Researcher: The starting design is a nanobody against a BMC domain-containing protein from Bacillota.

Target: MVVEQYDAIGLIEVKYFTLASQLLDAMCKGSEVVFVSSENDLGGRLVTLVIGGTIENVQAALDIAVTISSQFDGHYLMNTVLISQPSDEIMNYLGEERKKKEDTNNE

Starting design: ELQLVESGGGLVQAGGSLTVSCAASGRTFSDFAMGWSRQAPGKERELVAGILRVGYIVYADSVKGRFTISRDNAKNTLYLQMNSLKPEDTAMYYCAATERRGVNLWNLDEYDYWGQGTQVTVSG

In silico complex, binder last:
């Protein structure tokens, strides 16, 4: 099943769910991007956010995330990646991870 | 080559207001994230306010609620409206710009273009 297609996606890897939530809110308010998925590892101590949109809008959202994260004393923003014209394979993978996460939460 | 020229500085009494401007030329103004920094004598330069290309704005805690950054892409001009000025706001105010991806507005090393500065002096 092919999930929604975007000109680009952005991946944001950050420590702690609380900062990840703050970043997601700021990115969506500050740019024309949409939330695609998230993955929580280590009990929510490592969160990867995935956003989608145009290349320009995704880059702007990443700039917002970097700017916000720099004000914290630790190195909480671990990595950001922009993928232009993401393949169907990566989009299907992200769709499968989202479904698997939803099934786990319902159990 | 982007050129930045500040203006509007001057002497103002504590509690007063002042607007400084930064005129940009030579490049498309909307391609840049921009900011205002300041440097008081004997102190390190610090970011006062910054604005990303998409209009996301940050302010230093020391000026939040008193200063307003804005940009007018039609006039290629960045503004800093300063209200409720204090003697501690006395500094040389610099306009700065960057076209980098993944920009951290708070990191002054990431700004590639700088103006010559305009002096703001708050007495009283």
């Amino acid at each position: 099943m092919v999930v929604e297609q975007y000109d680009a996606i952005g991946l944001i890897e950050v420590k702690y769910f609380t900062l990840a939530s703050q970043l997601l809110d700021a990115m969506c308010k500050g740019s024309e991007v949409v939330f695609v998925s998230s993955e929580n590892d280590l009990g929510g101590r490592l969160v990867t956010l995935v956003i989608g949109g145009t290349i320009e809008n995704v880059q702007a959202a990443l700039d917002i995330a970097v700017t916000i994260s720099s004000q914290f004393d630790g190195h909480y923003l671990m990595n950001t990646v922009l993928i232009s014209q993401p393949s169907d394979e990566i989009m299907n993978y992200l769709g499968e991870e989202r479904k698997k996460k939803e099934d786990t939460n319902n159990e | 080559e982007l050129q930045l020229v500040e203006s509007g500085g001057g002497l103002v009494q504590a509690g007063g207001s002042l607007t400084v401007s930064c005129a940009a030329s030579g490049r498309t103004f909307s391609d840049f994230a921009m900011g205002w920094s300041r440097q008081a004598p004997g102190k390190e330069r610090e970011l006062v306010a910054g604005i990303l290309r998409v209009g996301y704005i940050v302010y230093a805690d020391s000026v939040k609620g008193r200063f307003t950054i804005s940009r007018d892409n039609a006039k290629n001009t960045l503004y800093l409206q300063m209200n409720s000025l204090k003697p501690e706001d006395t500094a040389m105010y610099y306009c700065a710009a960057t076209e980098r991806r993944g920009v951290n507005l708070w990191n002054l090393d990431e700004y590639d273009y700088w103006g010559q500065g305009t002096q703001v002096t708050v007495s009283g």

How does it sit?

Modeller: All structures and binding outcomes here are computed rather than measured. Numbering is sequential along each chain, not an antibody scheme.

Two binder loops lie against a helical stretch of the target. In CDR2, Leu52 rests on target Asp63 and Ile64, Val54 on Ala60, and Tyr56 on Ile64 and Ile68, while Arg53 forms a salt bridge with Asp63.

In CDR3, Arg101 meets target Gln59. The backbones of binder Gly102, Val103 and Leu105 make hydrogen bonds shared between target Asp63 and Thr67. Binder Asn104 touches target Val66 and hydrogen-bonds to Ser70, and Trp106 covers target Thr67 and Gln71. This is our reference until a design improves on it.

Researcher: Hypothetically, would Asn104Phe make binding worse or better?

Modeller: Worse, by prediction. Phenylalanine cannot make asparagine's hydrogen bond to target Ser70 and may be too bulky beside Val66. No reliable pose emerges to confirm either explanation.

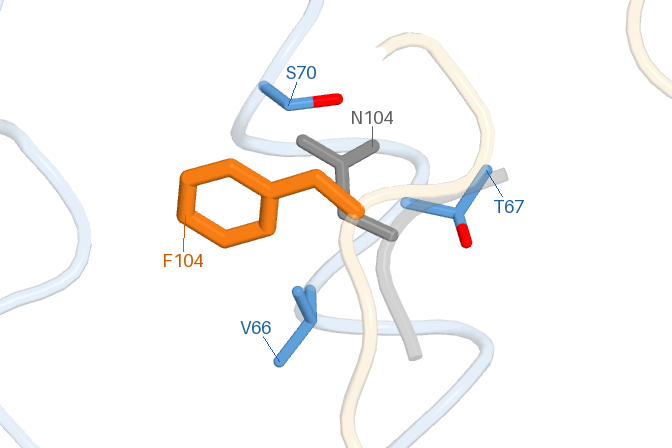
Asn104Phe beside target Val66, Thr67 and Ser70, with the old side chain gray, the new one orange and target residues blue. The close-ups each come from a single predicted structure, whose polar contacts are dashed; a bond that most other predictions lack is treated as absent in the text.

Researcher: Would you expect Arg101His with Leu105Tyr to destabilise the complex?

Modeller: Yes, it is likely destabilised. Rings replace the flexible side chains lying against target Gln59 and Thr67 and may fit poorly. The binder's placement becomes uncertain, and neither substitution can be blamed alone.

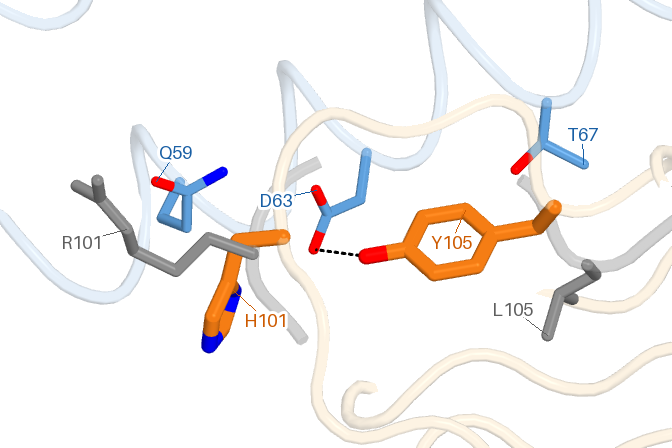
Arg101His and Leu105Tyr near target Gln59, Asp63 and Thr67.

Researcher: Should Val103Thr be considered a downgrade from the reference?

Modeller: No, it is predicted to be essentially a lateral move. Threonine has valine's branched shape and keeps the backbone hydrogen bonds to target Asp63 and Thr67, though it loses the packing against Asp63. The reference stays.

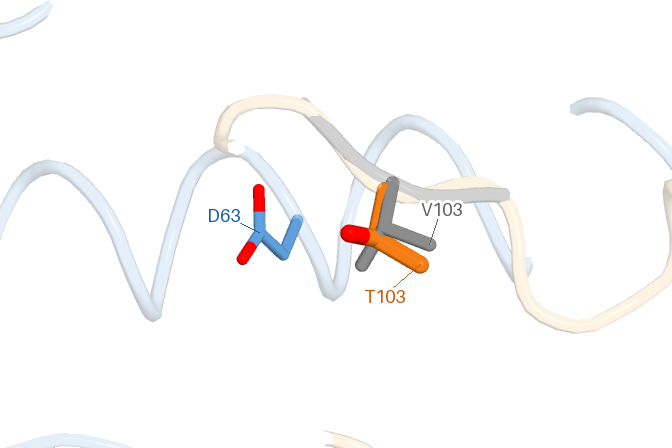
Val103Thr beside target Asp63.

Researcher: Does binding rise after Val103Ile with Asn104Asp?

Modeller: Yes, predicted binding rises, and both enter the reference. Ile103 keeps valine's contacts with target Asp63 and Thr67, and Asp104 keeps asparagine's with Val66 and Ser70. A carboxylate may accept the serine's hydrogen bond more strongly, but the unchanged contacts neither explain the gain nor show which substitution supplies it.

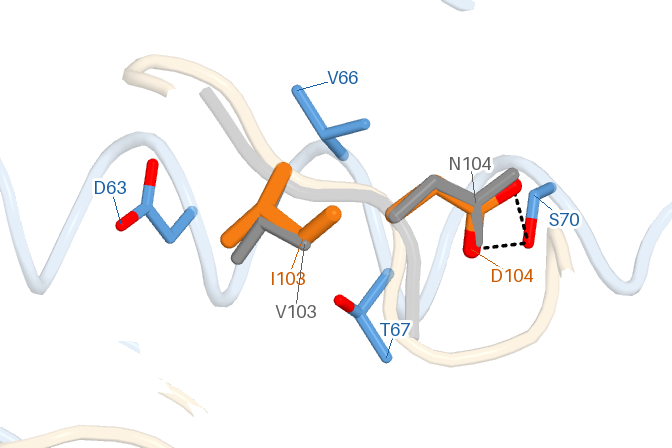
Val103Ile and Asn104Asp with target Asp63, Val66, Thr67 and Ser70.

Researcher: Does Trp106Phe sacrifice binding strength?

Modeller: Yes, predicted strength is sacrificed. Phenylalanine still lies on target Thr67 and Gln71, but binder Asp104 loses its contact with target Val66. The larger tryptophan ring may help seat this part of the loop.

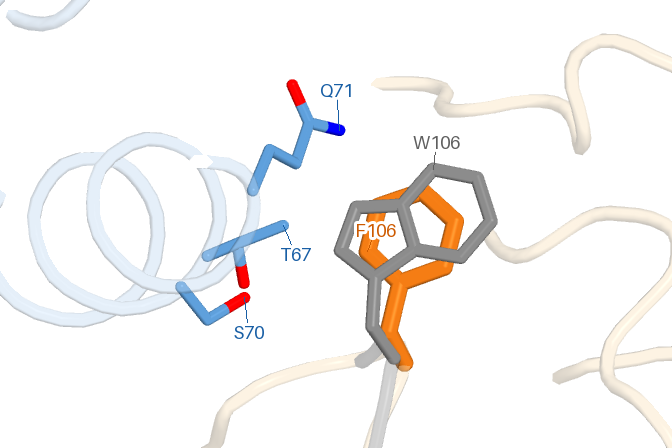
Trp106Phe near target Thr67, Ser70 and Gln71.

Researcher: Would Gly102Pro make this a worse binder or a better one?

Modeller: Better, as modelled, so it joins the reference. Glycine's backbone hydrogen bond to target Asp63 gives way to proline packing against Val66, while binder Leu52 loses touch with target Ile64. The new nonpolar contact and a stiffer loop plausibly outweigh those losses.

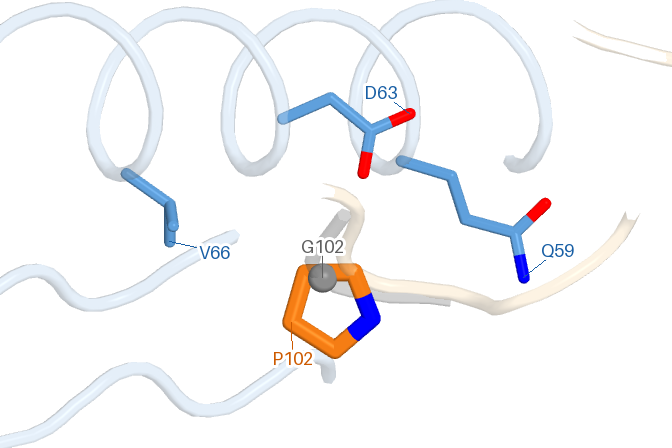
Gly102Pro with target Gln59, Asp63 and Val66.

Researcher: Would Val54Ser with Ile103Val be expected to destabilise the complex?

Modeller: Yes, it is likely less stable. Where Val54 touched target Ala60, serine also reaches Gln59 and hydrogen-bonds to Asp63. But the binder shifts: residue 103 trades its backbone bonds to target Asp63 and Thr67 for contacts with Leu77 and Asn79, and binder Pro102 and Asp104 leave target Val66. Displacing CDR3 probably costs more than the new contacts return.

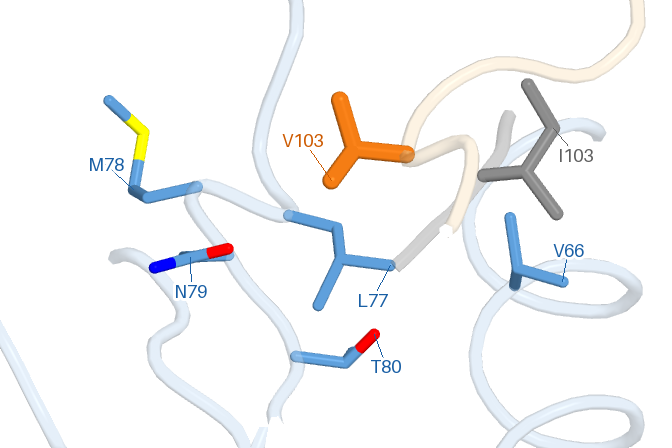
Ile103Val near target Val66, Leu77, Met78, Asn79 and Thr80, with the old binder laid onto the new pose.

Researcher: Is Ile103Thr with Asp109Asn a downgrade from the reference?

Modeller: No, a predicted upgrade, and both are carried forward. Thr103 keeps isoleucine's contacts with target Asp63 and Thr67, and binder residue 109 has no steady target contact in either form. Elsewhere, binder Leu52, Tyr56 and Arg101 gain packing on target Ile64, Ile68 and Asp63 respectively. Both loops seem to settle more closely, though this comparison cannot divide the credit.

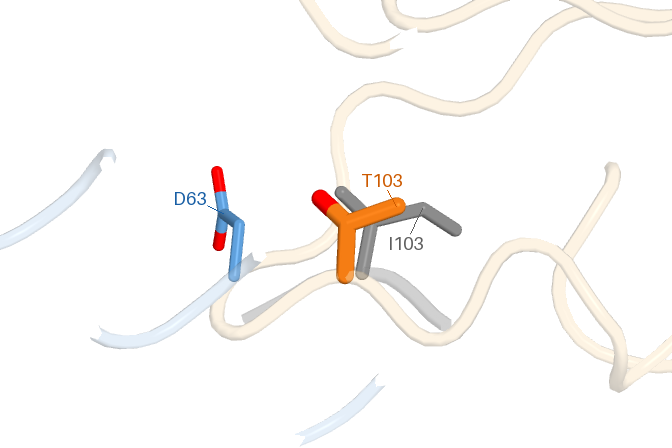
Ile103Thr beside target Asp63.

Researcher: Tell me whether binding rises after Trp106Lys.

Modeller: No, predicted binding falls sharply. In this reference, tryptophan covers target Thr67 and Gln71 and hydrogen-bonds to the Thr67 backbone. With lysine there is no dependable pose, suggesting that a flexible, charged chain cannot replace the broad ring.

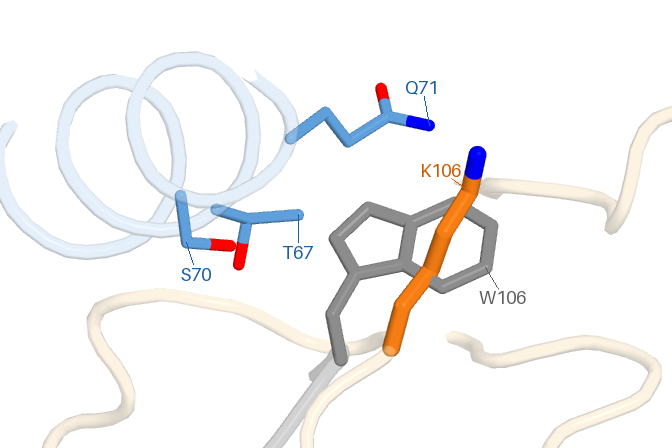
Trp106Lys near target Thr67, Ser70 and Gln71, with the variant laid onto the reference pose.

Researcher: Does Thr103His cost binding strength?

Modeller: Yes, a great deal in the prediction. The backbone bonds to target Asp63 and Thr67 survive, but the packing on Asp63 goes. Binder Arg101 loses its hydrogen bond to the target Gln59 backbone and its own packing on Asp63, and binder Pro102 leaves target Leu62. The larger ring may unsettle its neighbours.

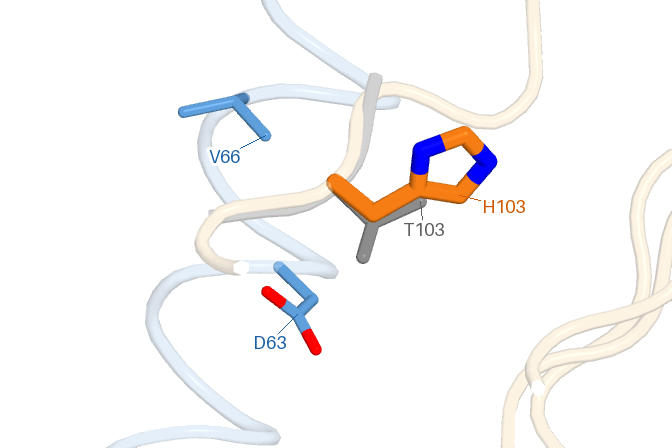
Thr103His beside target Asp63 and Val66.

Researcher: Hypothetically, is binding worse or better with Thr103Tyr and Trp106Ser?

Modeller: Far worse, by prediction. Tyrosine adds bulk where threonine fitted against target Asp63, while serine removes the ring covering Thr67 and Gln71. Either could be responsible, and the binder can no longer be placed with confidence.

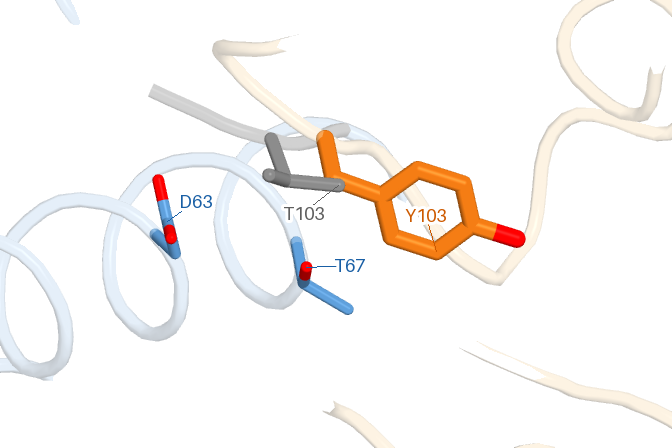
Thr103Tyr near target Asp63 and Thr67.

Researcher: Would you expect Tyr56Thr with Leu105Thr to destabilise the complex?

Modeller: Yes, it is likely much less stable. Binder Tyr56 covers target Ile64 and Ile68, and Leu105 rests on target Thr67. Shorter, polar threonines probably cover less of both patches, but their contacts are unresolved and their effects inseparable.

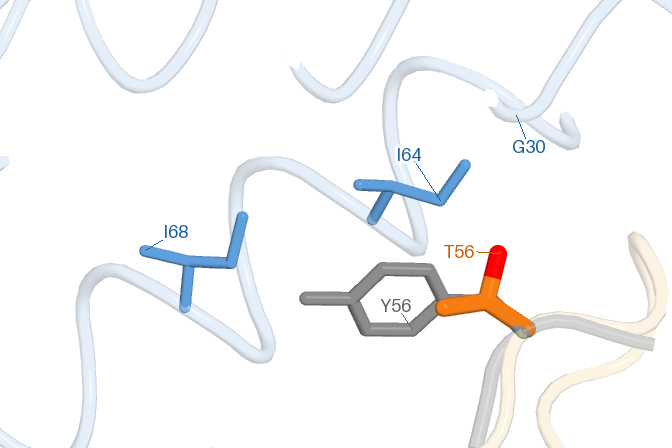
Tyr56Thr near target Gly30, Ile64 and Ile68, with the variant laid onto the reference pose.

Researcher: Should we count Val54Gln with Trp106Thr as a downgrade?

Modeller: Yes, a large predicted downgrade, with no trustworthy pose. Glutamine is longer and more polar than the valine against target Ala60, and threonine lacks tryptophan's reach over Thr67 and Gln71. Losing that ring fits the earlier results, but glutamine's share is unknown.

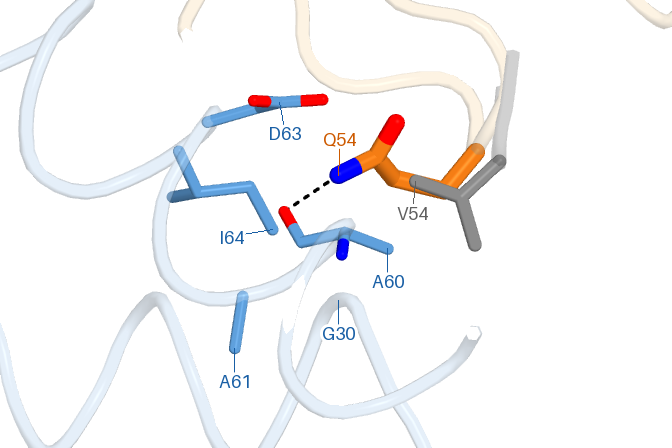
Val54Gln among target Gly30, Ala60, Ala61, Asp63 and Ile64.

Researcher: Does binding rise after Thr103Ile?

Modeller: No, modelled binding falls. Isoleucine makes the same contacts with target Asp63 and Thr67, yet binder Tyr56 leaves target Ile68, and Arg101 loses its bond to the target Gln59 backbone and its packing on Asp63. Since binder Asn109 stays, this isolates an advantage for threonine here, perhaps in how it seats the surrounding residues.

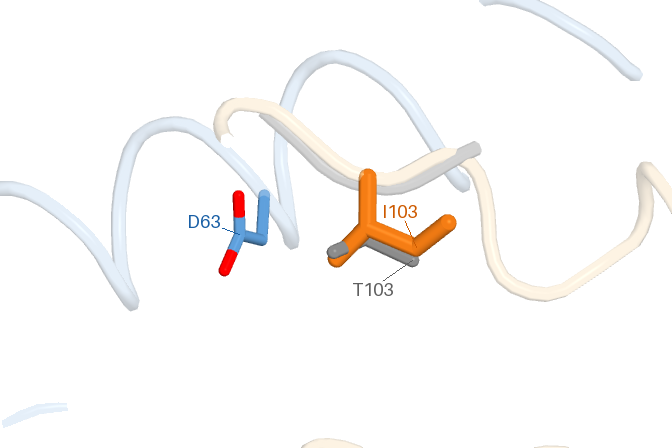
Thr103Ile beside target Asp63.

Researcher: Does Leu52Ile with Pro102Arg sacrifice strength?

Modeller: Yes, predicted strength drops steeply, and no clear pose remains. Isoleucine branches differently from the leucine against target Asp63 and Ile64. Arginine removes proline's rigidity and brings charge to the nonpolar target pair Leu62 and Val66. Both are plausible causes.

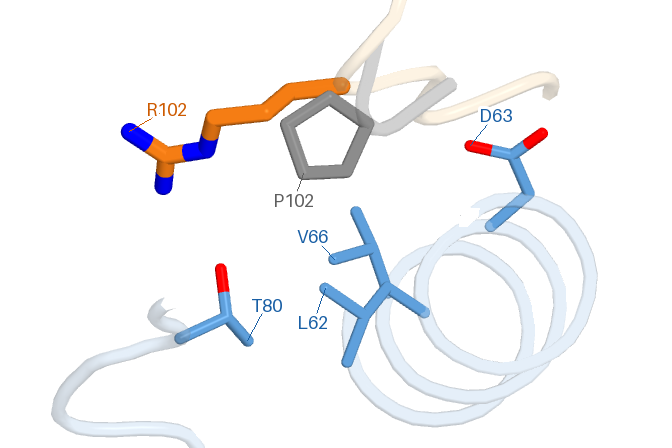
Pro102Arg near target Leu62, Asp63, Val66 and Thr80, with the variant laid onto the reference pose.

Researcher: Would Val54Ser alone make binding worse or better?

Modeller: Far worse, as computed. Serine keeps valine's contact with target Ala60 and again adds Gln59 and hydrogen bonds to Asp63. The binder moves, bringing its Arg53 onto target Gln59 and its Val58 onto Thr67, while its Arg101 swaps a bond to the Gln59 backbone for another to that residue. Binder Leu52 and Tyr56, however, lose target Ile64 and Ile68 respectively. The polar gains apparently cannot repay the lost hydrophobic packing.

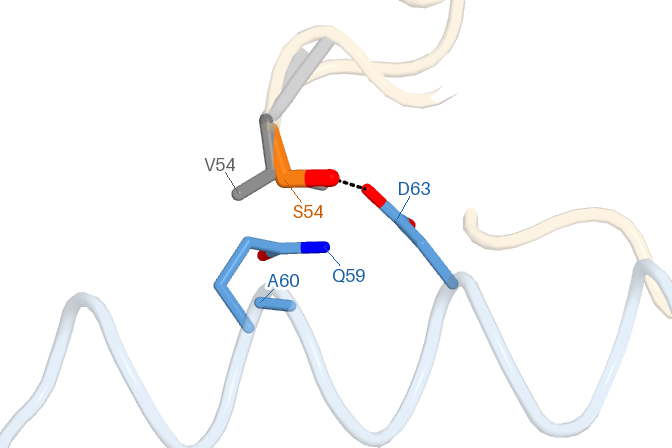
Val54Ser near target Gln59, Ala60 and Asp63, with the old binder laid onto the new pose.

Researcher: Would you expect Leu52Met with Tyr56Arg to destabilise the complex?

Modeller: Yes, it is likely destabilised severely. The original pair covers target Asp63, Ile64 and Ile68. Methionine is more flexible than leucine, and arginine's charge may suit the isoleucines poorly, but no reliable placement is available to distinguish these effects.

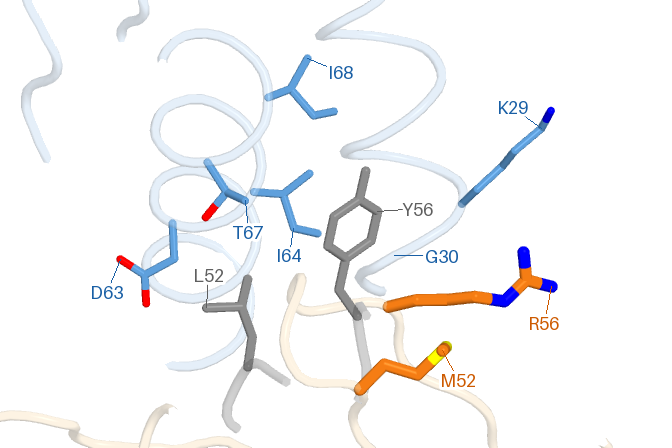
Leu52Met and Tyr56Arg with target Lys29, Gly30, Asp63, Ile64, Thr67 and Ile68.

Researcher: Is Tyr56Leu a downgrade from the reference?

Modeller: Yes, a large one in the prediction, and the pose becomes uncertain. Leucine is hydrophobic, so that property alone seems insufficient against target Ile64 and Ile68. Tyrosine's flat ring, reach or hydroxyl may be needed.

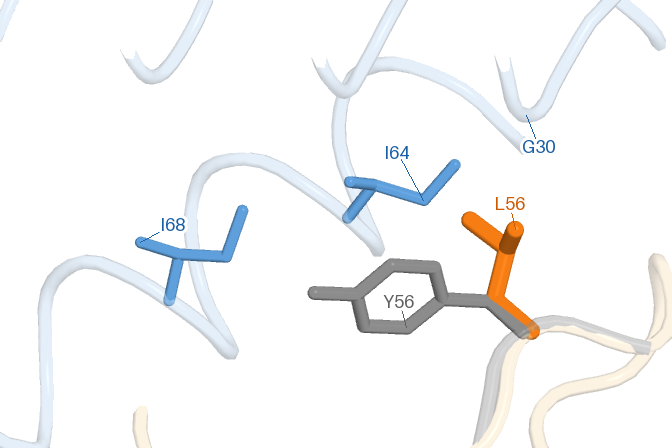
Tyr56Leu near target Gly30, Ile64 and Ile68, with the variant laid onto the reference pose.

Researcher: Which design is best overall?

Modeller: The one carrying Gly102Pro, Val103Thr, Asn104Asp and Asp109Asn. It is predicted to bind far better than the start, with moderate confidence in its interface.

Final design: ELQLVESGGGLVQAGGSLTVSCAASGRTFSDFAMGWSRQAPGKERELVAGILRVGYIVYADSVKGRFTISRDNAKNTLYLQMNSLKPEDTAMYYCAATERRPTDLWNLNEYDYWGQGTQVTVSG

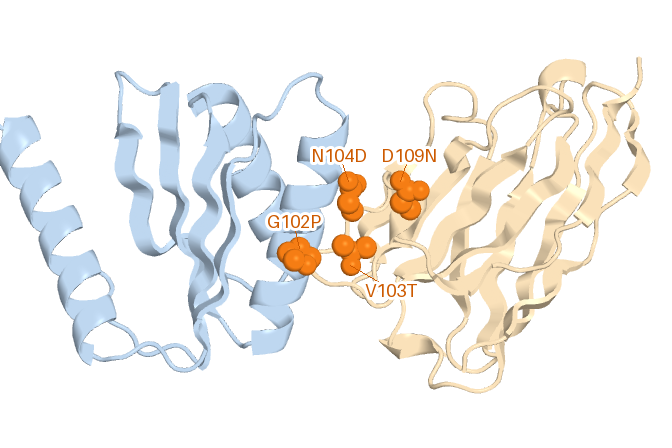
The final complex, with the target pale blue, the binder pale orange and side chains that differ from the start as orange spheres.

Researcher: What does this target want from a binder?

Modeller: The predictions favor close packing along the helix, with CDR3 backbone hydrogen bonds to target Asp63 and Thr67. In the binder's CDR2, that means Leu52 against target Ile64, small nonpolar Val54 against Ala60, and aromatic Tyr56 across Ile64 and Ile68.

In CDR3, they favor rigid Pro102 on target Leu62 and Val66, compact Thr103 beside Asp63, and the full Trp106 ring over Thr67 and Gln71. Binder position 104 suits a small hydrogen-bonding partner for target Ser70. Binder Arg101, which finally forms a salt bridge with target Asp63, and Leu105, on target Thr67, are worth keeping, although neither is varied alone. The separate value of binder Asp104 and Asn109 is also unknown.

The predictions argue against rings at binder positions 103 and 104, smaller or charged replacements for Tyr56 and Trp106, and serine at 54, whose extra hydrogen bonds come with a shifted pose and weaker expected binding.